# Minibinder variants against a Chloroflexota protein

The target is the gamma-butyrobetaine hydroxylase-like N-terminal domain-containing protein from Chloroflexota.

Target sequence: MALSFRPKRIVASRSKGLLTIEWTDGLSCDYPISGLRAACPCAECRGGHENMGQPGLPEMLEIPIINKASTELVRLEQVGNYAIQLFWKDGHSYGIYSWQYLRELCPEIREES

Starting binder: QPLYEDVEFFLGPGWEAVLLRLEGHVITVRARRLAGATGPPVRVRVRPLQPAVRERIYRRRLSPNESEIRREFRDFRYLNQ

A model of the two together, with the target as the first chain:
């Protein structure tokens, strides 16, 4: 699928606990950082490779995580031109969050109907 | 040990990021100019945890349409320790 949207502004805020992405179409999405860990798209977090590639749902951001070290973001790095990789304090770094996946998770898109 | 409270990456109109990296106290952005690009390629703002934090900026041109900016935030009082 060809992506028509790219980030134009990304804010990682420790005080707010949010990763905020403003997209090229003007939409702004606030992602709770702990919620991004709950929504991690990697095979381990999805319970197996057969579950890879399932679309994101904003409700995944609301799944609780008990271990705080697993929800503390320590590094962020872009992968190709299509995704970011998030690195967590517990050492987990397997999640590649594509721009498409992040748009699917966006709580603000859910309100558009 | 982060030196920042908030980090903001802002890409200028007509620029796209090829690399965005936040790792500890180092922020790296590599950007590519698209047709019609105006203004500076990137703005990075950081709200530091301490007032003595300093920024050093390293710039590198990778091609006529691709540039890299690296911003390093350090407490200069302890650079020799």
């Amino acid at each position: 699928m060809a992506l028509s949207f790219r980030p134009k502004r990304i804010v990682a805020s420790r005080s707010k606990g949010l990763l905020t992405i403003e997209w090229t179409d003007g939409l702004s999405c606030d992602y709770p950082i702990s919620g991004l860990r709950a929504a991690c798209p990697c095979a381990e977090c999805r319970g197996g490779h057969e579950n890879m590639g399932q679309p994101g749902l904003p409700e995944m951001l609301e799944i609780p995580i008990i271990n705080k070290a697993s929800t503390e973001l320590v590094r962020l790095e872009q992968v190709g031109n299509y995704a970011i990789q998030l690195f967590w304090k517990d050492g987990h770094s397997y999640g590649i969050y594509s721009w498409q996946y992040l748009r699917e998770l966006c709580p603000e898109i859910r309100e558009e109907s | 040990q982060p030196l920042y409270e908030d980090v903001e990456f802002f890409l200028g109109p007509g620029w796209e990021a090829v690399l965005l990296r936040l790792e500890g106290h180092v922020i790296t952005v590599r950007a590519r100019r698209l047709a019609g690009a105006t203004g500076p390629p990137v703005r990075v703002r950081v709200r530091p945890l301490q007032p003595a934090v300093r920024e050093r900026i390293y710039r590198r041109r990778l091609s006529p349409n691709e540039s890299e900016i690296r911003r390093e935030f350090r407490d200069f009082r302890y650079l020799n320790q």

All structures and outcomes here are computed predictions, untested by experiment.

1. The starting binder is the first baseline. Its E16, in the second strand, forms a salt bridge with target R6. How would binding shift if the binder took on E16K? Result: It is predicted to weaken greatly. The variant has no reliable placement on the target, probably because lysine turns an attraction to R6 into a repulsion.

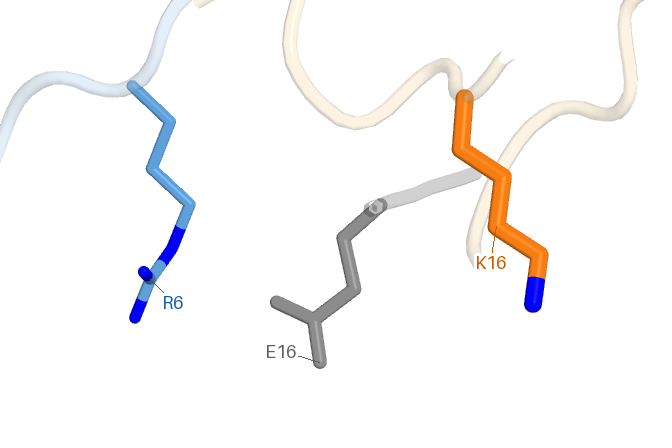
E16K overlaid on the baseline pose near target R6, with the old side chain gray, the new one orange and the target blue. Throughout, dashed lines are the polar contacts of just the one model drawn; only those that persist from model to model count as bonds in the text.

2. Binder F9, in the first strand, shares a backbone hydrogen bond with target I10 and rests against it. After F9N, how well does this binder bind? Result: Far less well, the prediction says, and no dependable complex emerges. Asparagine is polar and a poor strand former, so it may suit neither the pairing of backbones nor the hydrophobic I10.

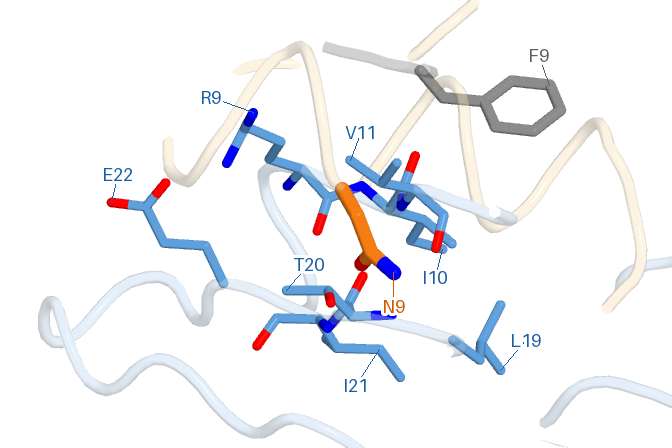
F9N overlaid on the baseline pose, with target residues including R9, I10, V11 and I21.

3. Binder E8, also in the first strand, lies against target R9 and V11 and makes a salt bridge with R9. Does binding rise after E8W? Result: No, predicted binding falls sharply, and the binder's position becomes uncertain. Tryptophan removes the charge that complements R9, and its bulk may be hard to accommodate.

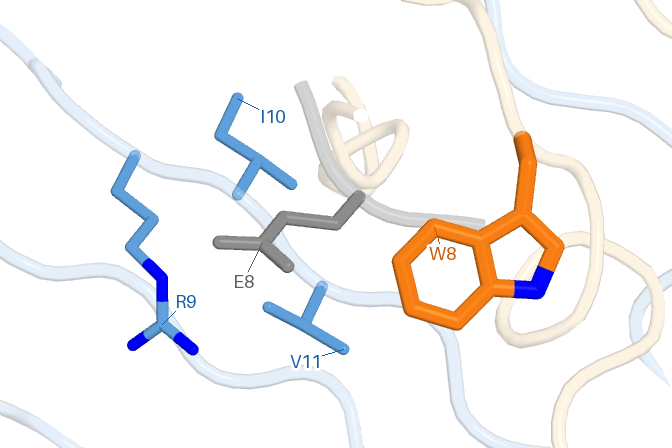
E8W overlaid on the baseline pose beside target R9, I10 and V11.

4. Binder G24 sits in a loop and only grazes target V74. Could G24P boost affinity for the target? Result: Yes, a large boost is predicted, and G24P enters the baseline. Proline also just grazes V74. Elsewhere, binder D6 gains a hydrogen bond to target S15, while binder E23 loses its salt bridge with target R75. These contacts hardly explain the gain; proline may stiffen the loop in a shape suited to binding.

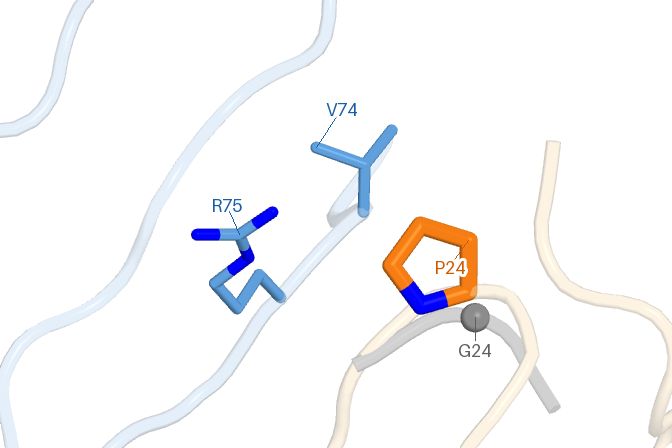
G24P beside target V74 and R75.

5. Binder P2, in the loop at the N-terminus, rests against target R14 and V74. What does P2E do to recognition of the target? Result: Predicted recognition suffers badly, with no trustworthy bound arrangement. Although glutamate could in principle pair with R14, this spot may prefer a ring that can lie against V74 and the nonpolar part of the arginine.

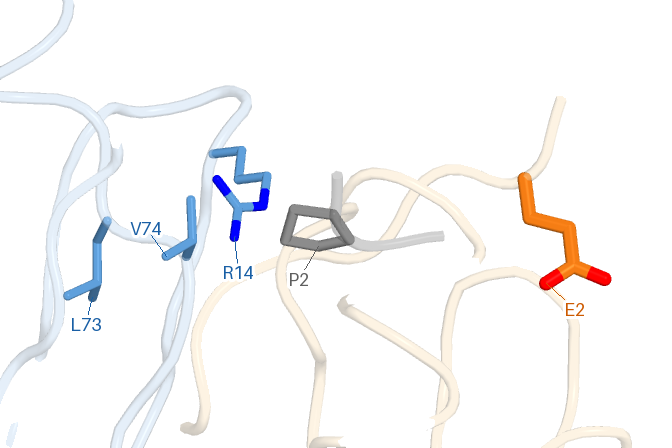
P2E overlaid on the baseline pose near target R14, L73 and V74.

6. Binder D6, in the first strand, touches target S13 and hydrogen bonds to S13, S15 and the backbone of R14. How would binding shift with D6Q? Result: It is expected to stay about the same, so the baseline keeps D6. Glutamine gives up those bonds but lies against target V11 and S13, and binder E5 gains a hydrogen bond to target S15. The gains may offset the losses.

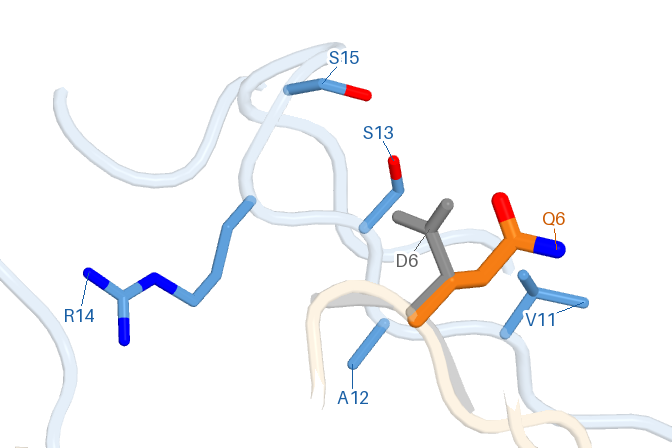
D6Q with target V11, A12, S13, R14 and S15.

7. Binder L34, a loop residue, makes only glancing contact with target R6. After L34G, how well does the binder bind? Result: Much less well in the prediction, which cannot place it with confidence. So faint a contact does not explain the drop. Glycine may instead loosen the loop and unsettle the binder's own fold.

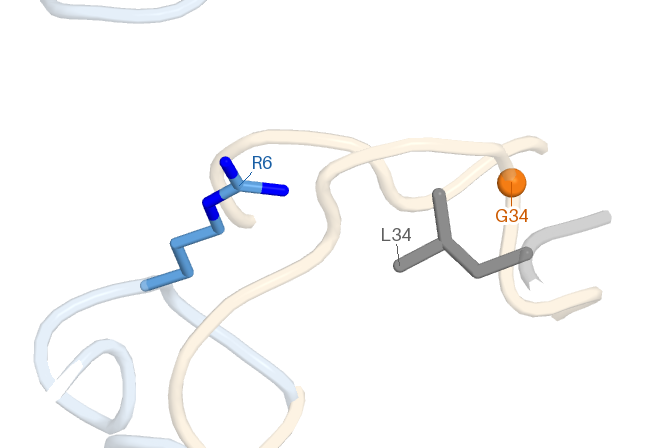
L34G overlaid on the baseline pose near target R6.

8. Binder D6 still holds its hydrogen bonds to target S13, R14 and S15. Does binding rise after D6G? Result: No, computed binding falls steeply, leaving no well-defined complex. Since glutamine loses the same bonds without evident cost, the likelier trouble is that glycine offers no side chain to cover S13 and makes the first strand too flexible.

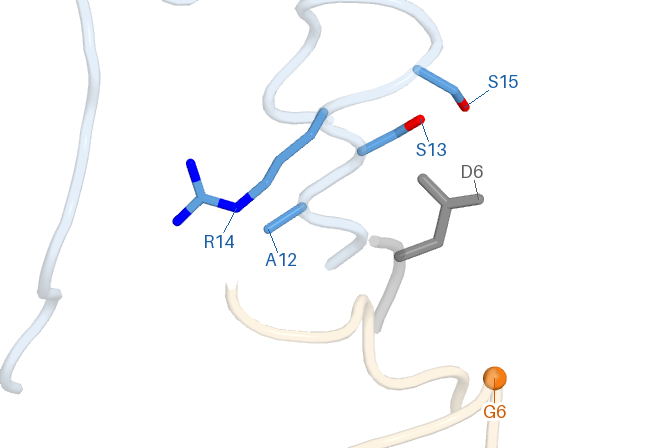
D6G overlaid on the baseline pose with target A12, S13, R14 and S15.

9. Binder A17, in the second strand, hydrogen bonds through its backbone to target Q78. Could A17M boost affinity? Result: Yes, predicted affinity improves, and A17M joins G24P in the baseline. Methionine keeps the backbone bond and also reaches target I10. Its long, flexible side chain probably covers hydrophobic surface that alanine leaves open.

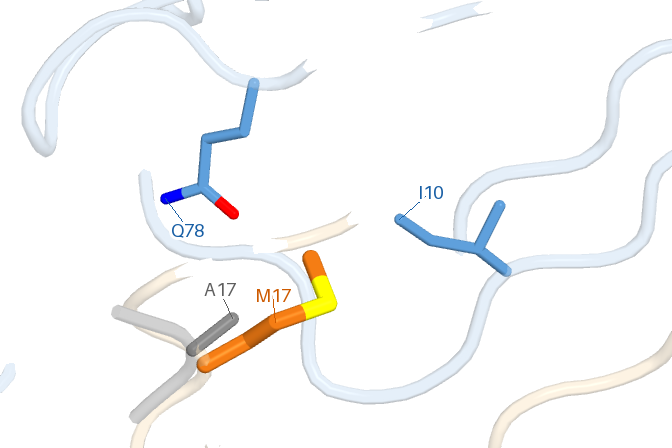
A17M with target I10 and Q78.

10. In this baseline, binder P2 leans on target R14. How does P2W affect recognition? Result: Modelled recognition looks essentially the same, and P2 stays. Tryptophan spreads across target R14, L73, V74 and R75 and hydrogen bonds to the backbone of L73. A different ring thus seems acceptable where glutamate is not, though the added contacts bring no clear benefit.

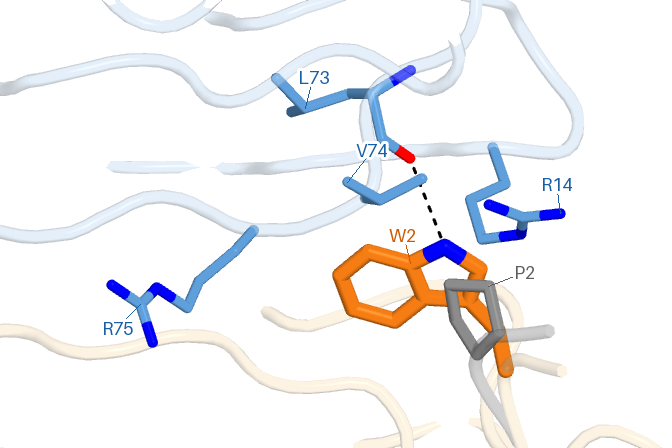
P2W with target R14, L73, V74 and R75.

11. Binder L34 now has no consistent contact with the target. How would binding shift if this loop took on L34W? Result: It is predicted to hold about level, so the baseline keeps L34. Tryptophan makes no lasting contact either. Together with step 7, this suggests that the loop accepts different large side chains but not the freedom of glycine.

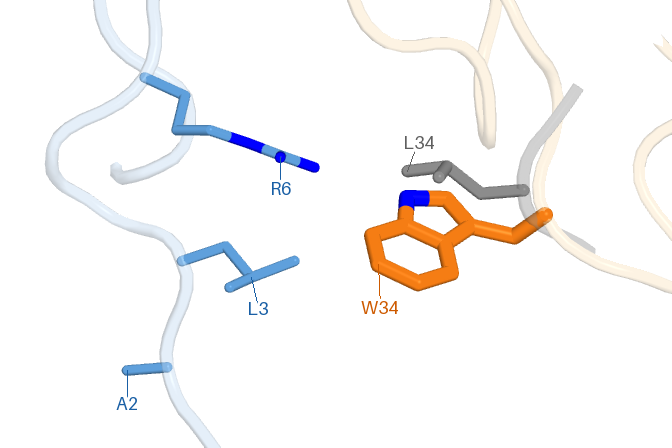
L34W with target A2, L3 and R6.

12. Binder L22, in the second strand, pairs its backbone with target L76 and nestles against that residue. After L22V, how well does the binder bind? Result: Less well than the baseline, as computed. Valine keeps both contacts, but binder M17 loses touch with target I10, binder L20 loses one hydrogen bond to target Q78, and binder E23 comes near the like-charged target E77. The shorter, branched side chain may shift how the whole strand sits.

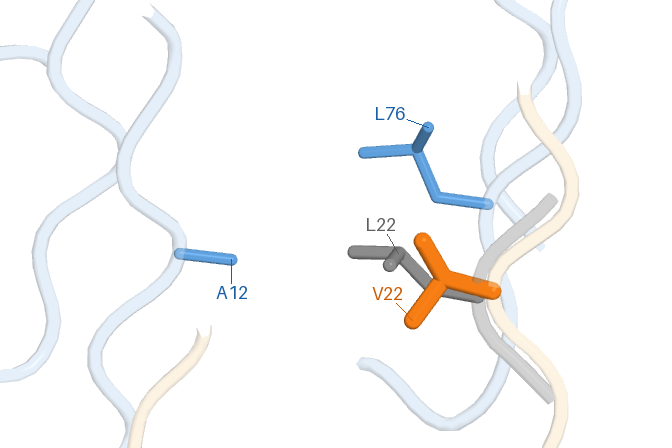
L22V with target A12 and L76.

13. With G24P and A17M in place, binder E8 forms a salt bridge with target R9 and touches target V11. Does binding rise after E8W in this setting? Result: No, it is predicted to fall a long way, again without a credible bound position. The same outcome on two baselines suggests a local preference for glutamate over a bulky, neutral ring beside R9.

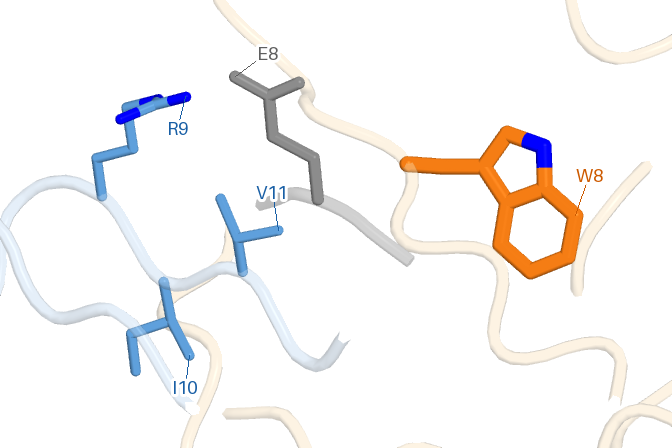
E8W overlaid on the current baseline pose with target R9, I10 and V11.

14. Binder L11, in the first strand, shares a backbone hydrogen bond with target K8 and lies along it. Could L11Q boost affinity? Result: No, predicted affinity drops greatly, and the binder cannot be placed reliably. Leucine probably covers the hydrocarbon stretch of the lysine or steadies its own strand, jobs for which polar glutamine is less suited.

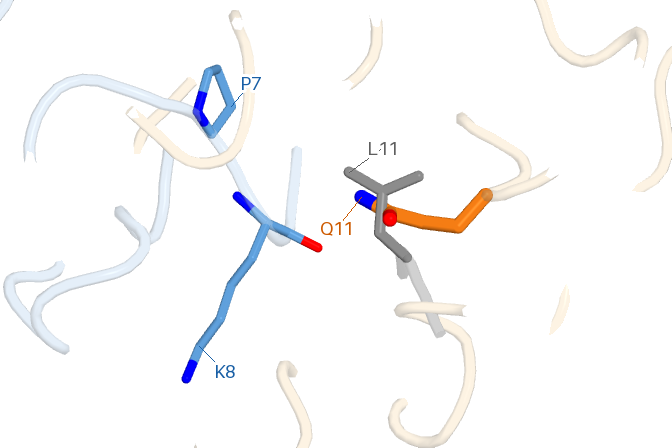
L11Q overlaid on the baseline pose beside target P7 and K8.

15. Binder R21, in the second strand, presses against target E77 and forms a salt bridge with it. What is the effect of R21V on recognition? Result: Recognition is predicted to suffer severely. Valine still touches E77 but cannot form the bridge. Losing a long, positive side chain beside this acidic residue is a plausible cause, though the replacement does not separate length from charge.

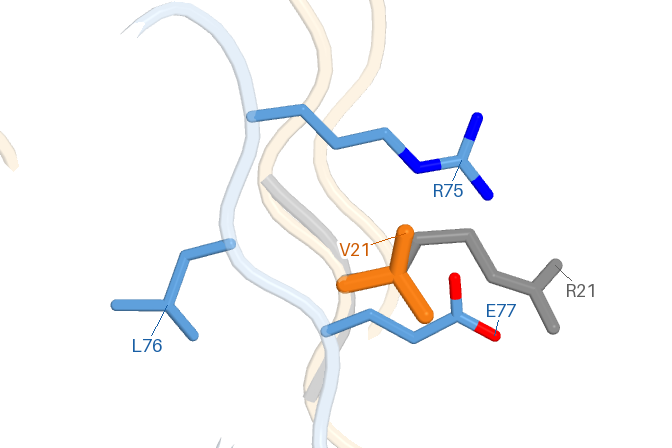
R21V with target R75, L76 and E77.

16. Binder F9 now meets target I10 only through a backbone hydrogen bond. How would binding shift with F9I? Result: It is predicted to strengthen, and F9I is carried forward. Isoleucine keeps the bond, while binder E5 and V7 settle against target S15 and A12, respectively. Unlike asparagine, isoleucine is hydrophobic and favors strands, so it may seat the first strand better. The gain comes even though binder R21 loses its salt bridge with target E77 and binder E23 approaches that same negative charge, so the bridge alone may not explain step 15.

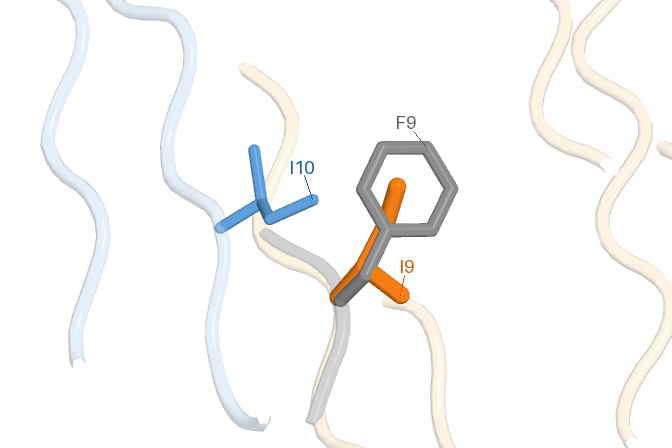
F9I beside target I10.

The best design overall carries F9I+A17M+G24P. It has a confidently modelled interface and is predicted to bind far better than the starting binder.

Final binder: QPLYEDVEIFLGPGWEMVLLRLEPHVITVRARRLAGATGPPVRVRVRPLQPAVRERIYRRRLSPNESEIRREFRDFRYLNQ

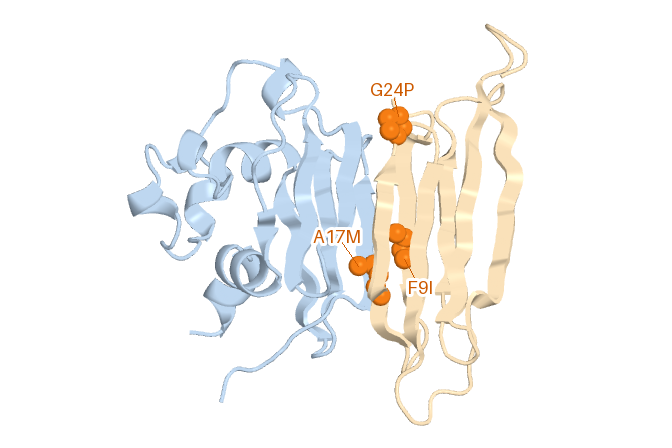
The final complex, with the target pale blue, the binder pale orange and the side chains of F9I+A17M+G24P as orange spheres.

The predictions favor a binder that pairs backbone to backbone with two stretches of this target. Binder positions 5, 7, 9 and 11 bond to target R14, A12, I10 and K8, and positions 20 and 22 bond to target Q78 and L76. Hydrophobic side chains appear to support this pairing: isoleucine at 9, leucine at 11, leucine rather than valine at 22, and methionine at 17, which reaches target I10, Q78 and W99 in the final complex.

The predictions also favor complementary charges, with binder E8 facing target R9, binder E16 facing target R6, and the long binder R21 beside target E77. Position 6 accepts aspartate or glutamine against target S13, position 2 accepts proline or tryptophan against target R14, and loop position 24 strongly prefers proline to glycine despite scant contact. The choices predicted to cost the most are glycine at 6, 24 or 34, polar amides at 9 or 11, glutamate at 2, tryptophan at 8, lysine at 16 and valine at 21.